Side-chain choices in a minibinder against an archaeal methyltransferase

How does a small protein grip a surface that is part exposed backbone and part grease? This site on cobalt-factor II C(20)-methyltransferase from Archaeoglobi offers a strand edge that can form hydrogen bonds, flanked by hydrophobic side chains and scattered polar groups. An 84-residue minibinder meets it by pairing its third strand with that edge and laying its second helix alongside. Every effect on binding described here, like every structure, is computed rather than measured.

The target sequence is: MLYGVGLGPGDRKLITLKAVEIIKAVDEVIVPGTIAYNLIKNIREPRVVEFPMGKSEKVAKGLAAELVERGDEDIAFCCLGDPVFYSTFHHVVDELLRIKPDAEVEVIPGVSSISCALAKAKLFVSSSAFITTQGFHEIDTAIVLKAKRPKEIEEKLKEMGFSKFVLVEKMFMDGEKIYEEIPERASYFSVLIARRQP

The starting binder is: MSDEAFDELWEEFRSIAKTVDLPDGGAIKVAKLRYLSPSDGDEVEITVVMPAPRSEEDEAINKKVLRQAVDIHLSMHDVLKSLN

Co-folded model of the target and the binder:
Amino acid sequence: MLYGVGLGPGDRKLITLKAVEIIKAVDEVIVPGTIAYNLIKNIREPRVVEFPMGKSEKVAKGLAAELVERGDEDIAFCCLGDPVFYSTFHHVVDELLRIKPDAEVEVIPGVSSISCALAKAKLFVSSSAFITTQGFHEIDTAIVLKAKRPKEIEEKLKEMGFSKFVLVEKMFMDGEKIYEEIPERASYFSVLIARRQP
Amino acid sequence: MSDEAFDELWEEFRSIAKTVDLPDGGAIKVAKLRYLSPSDGDEVEITVVMPAPRSEEDEAINKKVLRQAVDIHLSMHDVLKSLN
Repeated sequence: MLYGVGLGPGDRKLITLKAVEIIKAVDEVIVPGTIAYNLIKNIREPRVVEFPMGKSEKVAKGLAAELVERGDEDIAFCCLGDPVFYSTFHHVVDELLRIKPDAEVEVIPGVSSISCALAKAKLFVSSSAFITTQGFHEIDTAIVLKAKRPKEIEEKLKEMGFSKFVLVEKMFMDGEKIYEEIPERASYFSVLIARRQP
Repeated sequence: MSDEAFDELWEEFRSIAKTVDLPDGGAIKVAKLRYLSPSDGDEVEITVVMPAPRSEEDEAINKKVLRQAVDIHLSMHDVLKSLN
């Protein structure tokens, strides 16, 4: 199995208990750079696989081929923050699923730099938020919380160019469900995720 | 939103945004912006997290991306209001 493991923002006290558990249990730990290496080297010695600017897809392709050859081994790719936000992990997942579509991938969330930055600034999100990175030309993801009428929201987002939709209902609760076909109604404890295809 | 109204919002962002340093040597700009929806006059609010610009080119890209975010936000405001 391939694990994407979020290490948090660089404070060892903000590494999750689940992250430490996975790091200790897998067959090998891989990090994309020296900051992540230094953060966890005292928990377990990782292998550094550098992702140079402009070469991330090539490096990810080589790593994905290695993962397929290793078969059933458990590998943790550990990155700063959370793997779902602006990490090299998505390049590895994209290449792995391209060559082995049934590959097992799990994400272990981490404390994102986004959350940490807002905390340091003492800014509290009470309605909408916008988050971006360097060199971004088009917004590729919209996330709507408490999406009780998700089908109607989906229809509007399609008009704006979003084409891939997932609804997560009751995340980490009894009755948790993930929908790829968006229902007409959902509970208050819902998150609609919309993506633009490249 | 008009280009003039957006330009005023952009200048507000530049003046109030807080800079937060990151472990990798980069920095981000964080602000909470408030503005009026042109369709109904409601005050809407957006929290913005974007990279600190390293050049005039970065700043121009950031401005364009924020404009896109505001347009999407206002469209969603209208939709979500109509569902209630």

All swaps are in the binder. Each mutant is built on and compared with the baseline, the best design so far, and its swaps carry forward only if it becomes the new baseline.

The first mutant carries V49I. In the third strand, V49 packs against target L118 and I131 and makes backbone hydrogen bonds with target F130 and T132. For this swap, the predicted binding verdict is neutral. Isoleucine keeps those contacts, though binder V30 loses target L118. Both side chains are beta-branched and suit a strand, which probably explains the tie.

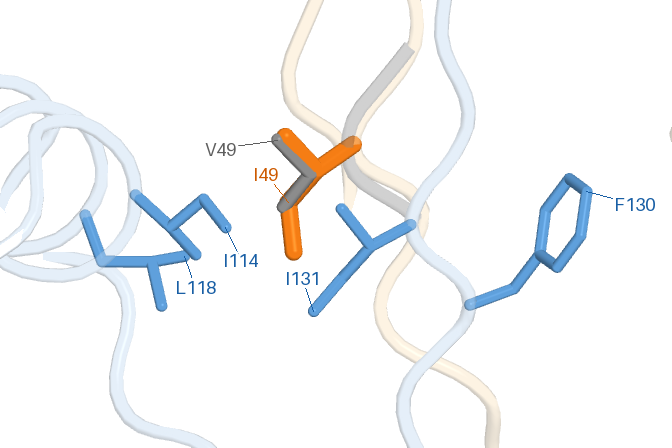
V49I near target I114, L118, F130 and I131, with the old side chain gray, the new one orange and target residues blue. Dashes in these pictures mark polar contacts in a single prediction; a bond that most other predictions lack is treated as absent in the text.

Next come V65A and A69G in the second helix, where V65 rests on target F130 and T132, and A69 on F130. After these swaps, the binder is predicted to hold the target more tightly than the baseline does, and both carry forward. A65 now meets target F130 and F136, while G69 only grazes F130 and I139. Smaller residues may let the helix settle better, although neither swap can be credited alone.

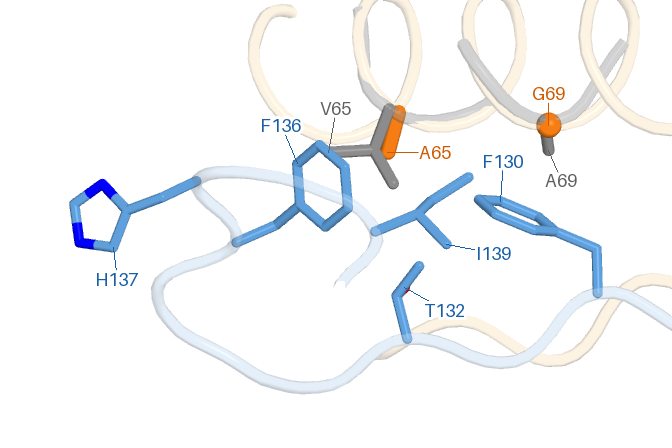
V65A and A69G beside target F130, T132, F136 and I139.

I46N and H73V change two residues near target S128, which I46 brushes from the third strand and H73 presses against from the second helix. The computed verdict is sharply reduced binding. N46 hydrogen-bonds to target S128 and touches F130, and V73 still meets S128, but binder A65 loses target F130 and F136. The new hydrogen bonds may not repay the cost of stripping water from asparagine, or position 73 may need a polar group.

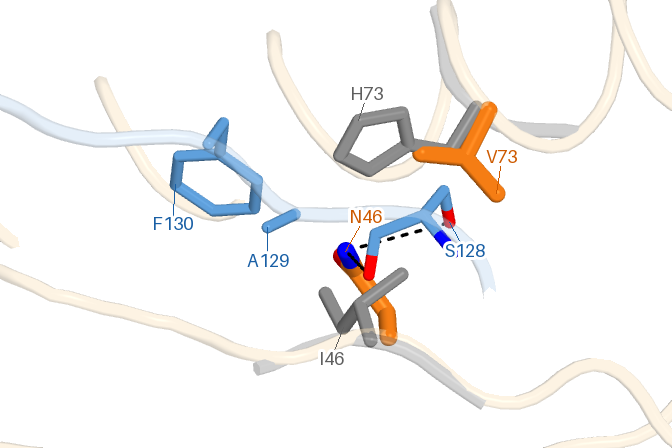
I46N and H73V around target S128, A129 and F130.

Another mutant pairs K18F with P51A. In the first strand, K18 touches target A121 and hydrogen-bonds to its backbone, while P51 in the third lies against target T132, T133 and Q134. The model suggests that the pair leaves affinity lower than before. F18 keeps the contact without the hydrogen bond, and A51 trades packing against target T132 for a backbone bond to it. Losing proline's rigidity or adding a bulky ring could be responsible.

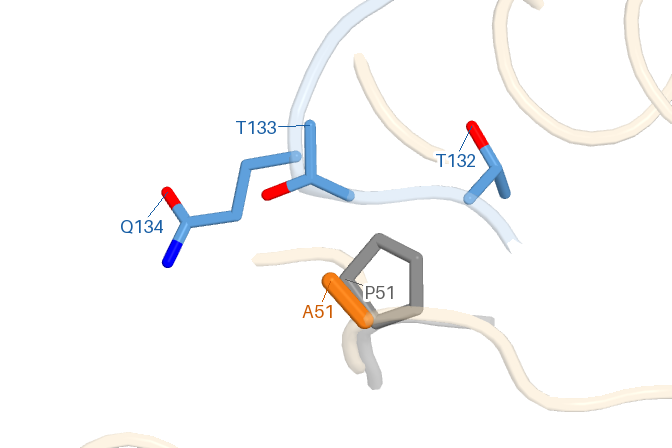
P51A beside target T132, T133 and Q134.

V49L returns to the strand valine that sits against target L118 and I131. The binder carrying it roughly matches the baseline in predicted binding. Leucine preserves the backbone pairing and also reaches target I114, while binder I28 loses target A117. Such gains and losses may simply cancel.

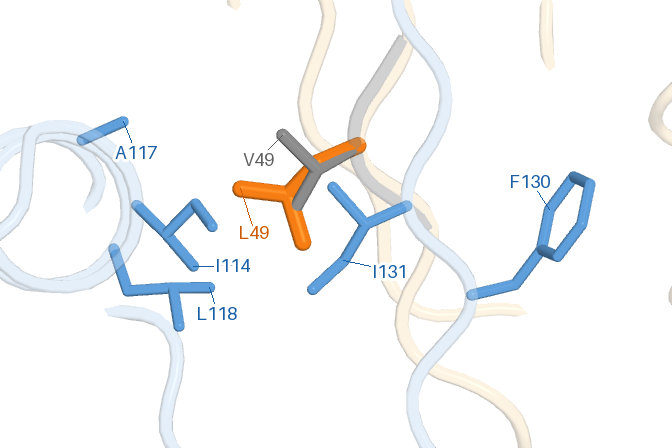
V49L among target I114, A117, L118 and I131.

I61V and M76I both alter the second helix, where I61 touches target F136 and M76 lies on target L157 and M160. Here the predicted binding verdict is strongly unfavorable. V61 keeps its partner, but I76 loses target M160, and binder L83 loses target I153. Isoleucine is shorter than methionine and branches close to the backbone, so a poor fit at 76 is plausible, though the two swaps are not separated.

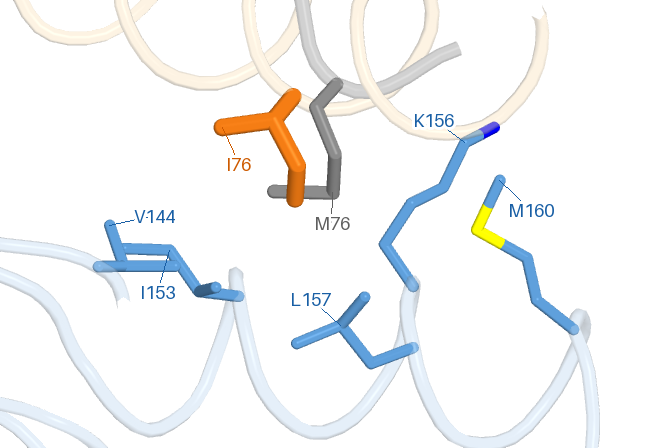
M76I facing target I153, K156, L157 and M160.

Now consider I46L with I72F. I46 makes only glancing contact with target S128, and I72, in the second helix, sits among target I139, M160 and F162. After these swaps, the modelled grip is tighter than the baseline's, and both are kept. L46 lies against target S128, A129 and F130, while F72 adds target A142 to the old contacts. The ring probably fills a hydrophobic hollow more completely and leucine may fit the strand better, but the gain belongs to the pair.

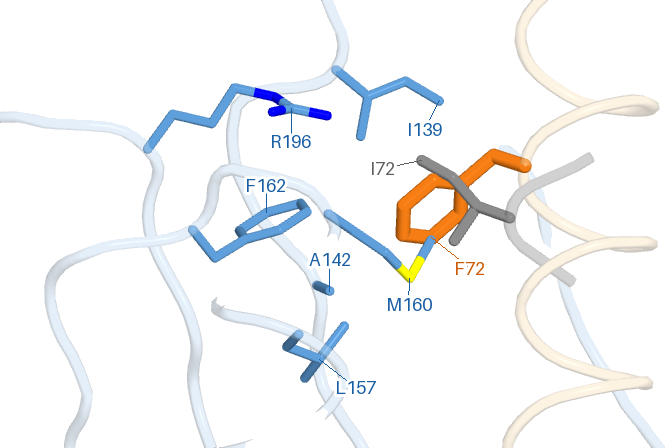
I72F among target I139, A142, M160 and F162.

S75K replaces a second-helix serine that scarcely reaches target M160. The computed verdict is improved binding, making this mutant the new baseline. K75 packs against target M160, and binder F72 gains target L157. No salt bridge appears, so the likely benefit comes from lysine's long hydrocarbon stem, which can cover methionine while its charged tip stays in water.

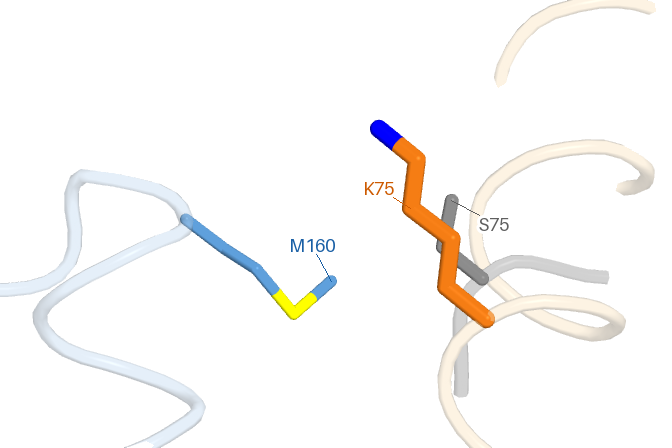
S75K next to target M160.

Q68L changes a glutamine in the same helix that leans on target F136. The model suggests that affinity stays about where it was. Leucine meets the same ring and nothing else shifts, so this contact seems not to depend on glutamine's amide.

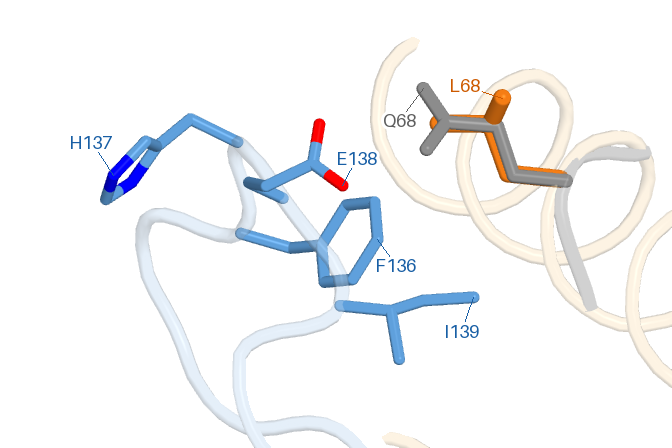
Q68L beside target F136, H137, E138 and I139.

G69M and H73L sit one helical turn apart. G69 lightly touches target F130 and I139, and H73 rests against target S128. This mutant falls far below the baseline in predicted binding. M69 now packs against target F130 and I139, but contacts shift along the helix: binder F72 loses target A142, binder L80 loses target I153, and binder L83 loses its hydrogen bond to target R149. Methionine may wedge the helix out of place. L73 still meets target S128, though its lack of polarity could also contribute.

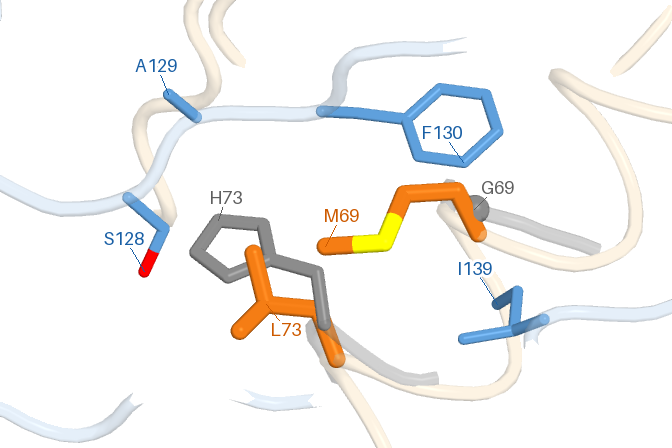
G69M and H73L near target S128, F130 and I139.

In the mutant carrying V30A and M76L, the old residues are a second-strand valine on target L118 and L123 and the methionine on target L157 and M160. Looking at the pair, the predicted binding verdict is unfavorable. A30 retains just a faint contact with target L123, and L76 only skims the methionine's partners. Packing thins at both sites, and either could account for the loss.

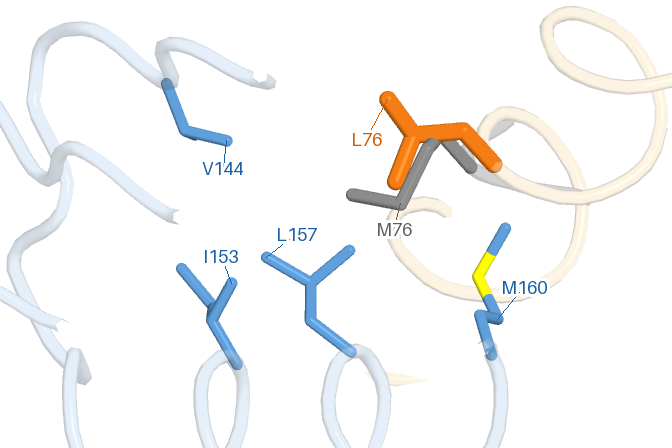
M76L facing target V144, I153, L157 and M160.

Q68V revisits the glutamine on target F136. After this swap, the binder is expected to hold on about as tightly as the baseline. Valine touches target F136 and I139, but binder I61, A65 and F72 each give up a contact, which may offset the local gain.

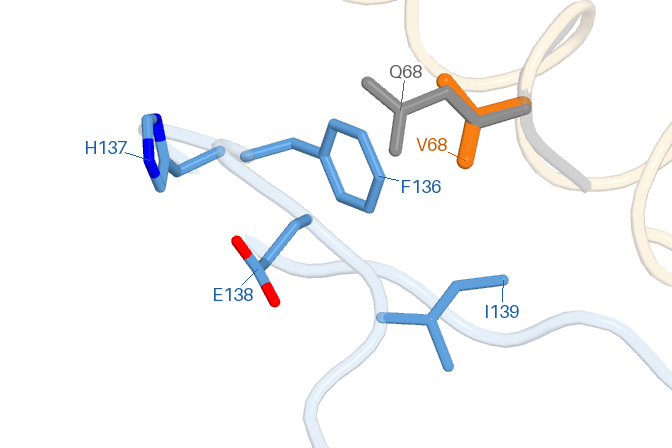
Q68V alongside target F136, H137, E138 and I139.

R54G removes a loop arginine that just brushes target Q134. The computed verdict is essentially unchanged binding. Glycine makes no lasting contact with the target, which suggests that the arginine contributes little at this edge of the interface.

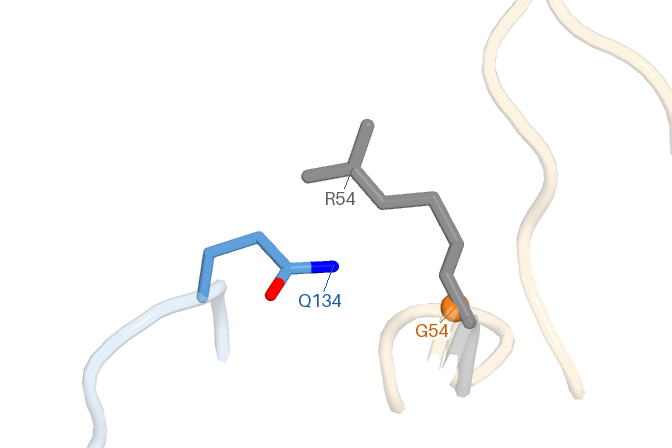
R54G near target Q134.

A65E is then combined with Q68L. A65 nestles against target F130 and F136, and Q68 shares F136. The model suggests that these swaps leave affinity much lower than before. E65 hydrogen-bonds to target T132 and the backbone of F136 but loses F130, while L68 stays on F136. Because Q68L alone is neutral, glutamate is the likely cause. Crowding a charge against aromatic rings probably costs more than its hydrogen bonds return.

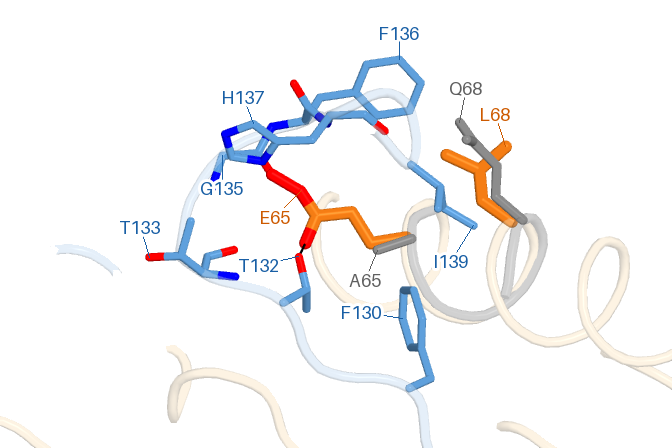
A65E and Q68L among target F130, T132, F136 and I139.

Y35F takes the hydroxyl off a second-strand tyrosine that has no persistent contact with the target. The resulting binder underperforms the baseline in predicted binding. F35 makes no stable contact either, and although some packing shifts elsewhere, the contacts do not explain the result.

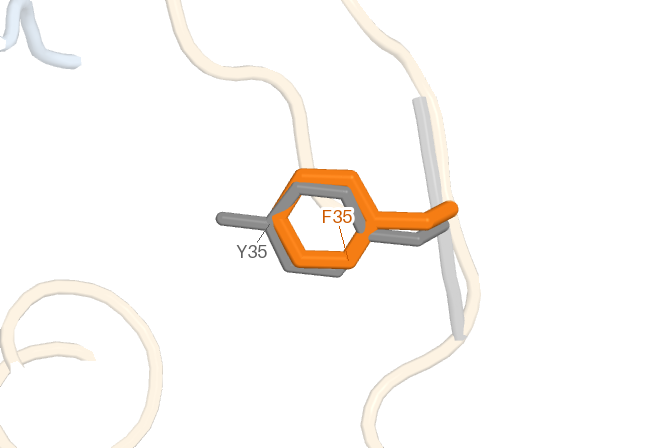
Y35F, with no target residue close enough to be drawn.

K18I replaces the lysine that touches target A121 and hydrogen-bonds to its backbone. The predicted binding verdict here is neutral. Isoleucine keeps the packing and drops the bond, which therefore looks dispensable. The earlier loss with K18F and P51A more likely reflects the ring's bulk or the missing proline.

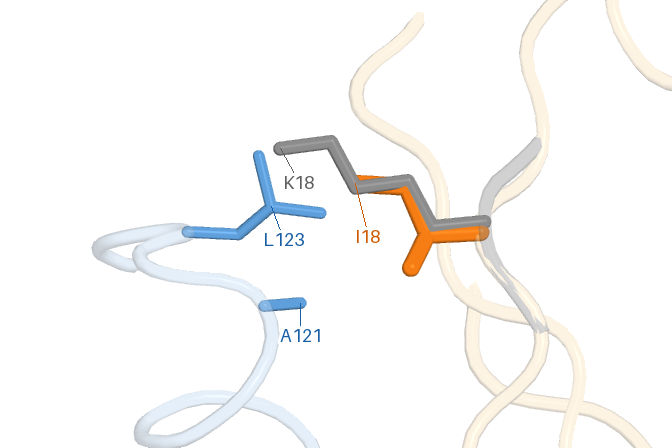
K18I beside target A121 and L123.

V49I appears again, now with S82R. V49 lies on target L118 and I131, while S82, near the end of the second helix, has no regular target partner. After both swaps, the modelled hold is about as tight as the baseline's. I49 behaves as before, and R82 forms a salt bridge with target E152. That bridge is probably exposed to water, where charge pairs often earn little.

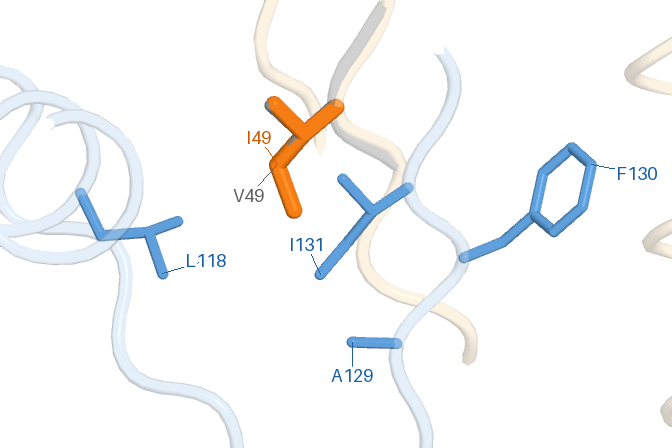
V49I against target L118, A129, F130 and I131.

T47V comes with H73N. In the third strand, T47 touches target V125 and A129 and pairs with the backbone of target S128 and F130, while H73 rests on S128. The computed verdict is much the same binding. V47 keeps the pairing and adds target L118, and N73 hydrogen-bonds to target S128. Set beside the mutants containing H73V and H73L, this hints that position 73 prefers a polar residue, although each comparison includes a second swap.

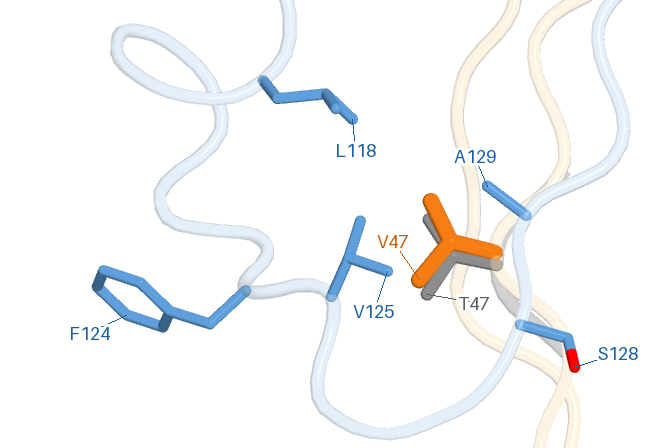
T47V near target L118, V125, S128 and A129.

The best design in the series carries I46L, V65A, A69G, I72F and S75K. It is predicted to bind far better than the start, and its interface is modelled with confidence.

Its sequence is: MSDEAFDELWEEFRSIAKTVDLPDGGAIKVAKLRYLSPSDGDEVELTVVMPAPRSEEDEAINKKALRQGVDFHLKMHDVLKSLN

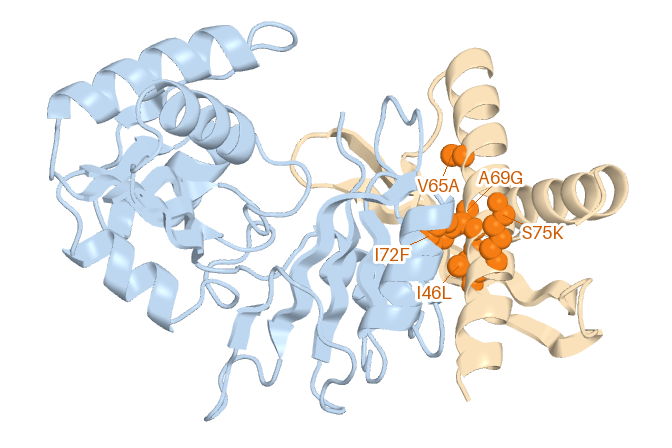
The whole final complex, with the target pale blue, the binder pale orange and side chains that differ from the start as orange spheres.

The predictions favor a binder that pairs its backbone at positions 47 and 49 with target S128, F130 and T132, then surrounds that seam with well-fitted hydrophobic packing. Valine, isoleucine and leucine all serve at binder position 49. On evidence from paired swaps, leucine is preferred at 46, and V30 and P51 are worth keeping. Binder Y35 is also best retained, for reasons that remain unclear.

Along the binder's second helix, again judging mostly from pairs, the predictions favor small residues at 65 and 69 over target F130 and a polar one at 73 beside target S128. Around target L157 and M160 they favor reach, with phenylalanine at 72, lysine at 75 and methionine at 76. Binder positions 18, 54, 68 and 82 allow some freedom. The things to avoid are a negative charge at 65, bulk at 69 and shorter, branched side chains at 76, along with any swap that buys a hydrogen bond at the expense of packing in the core of the interface.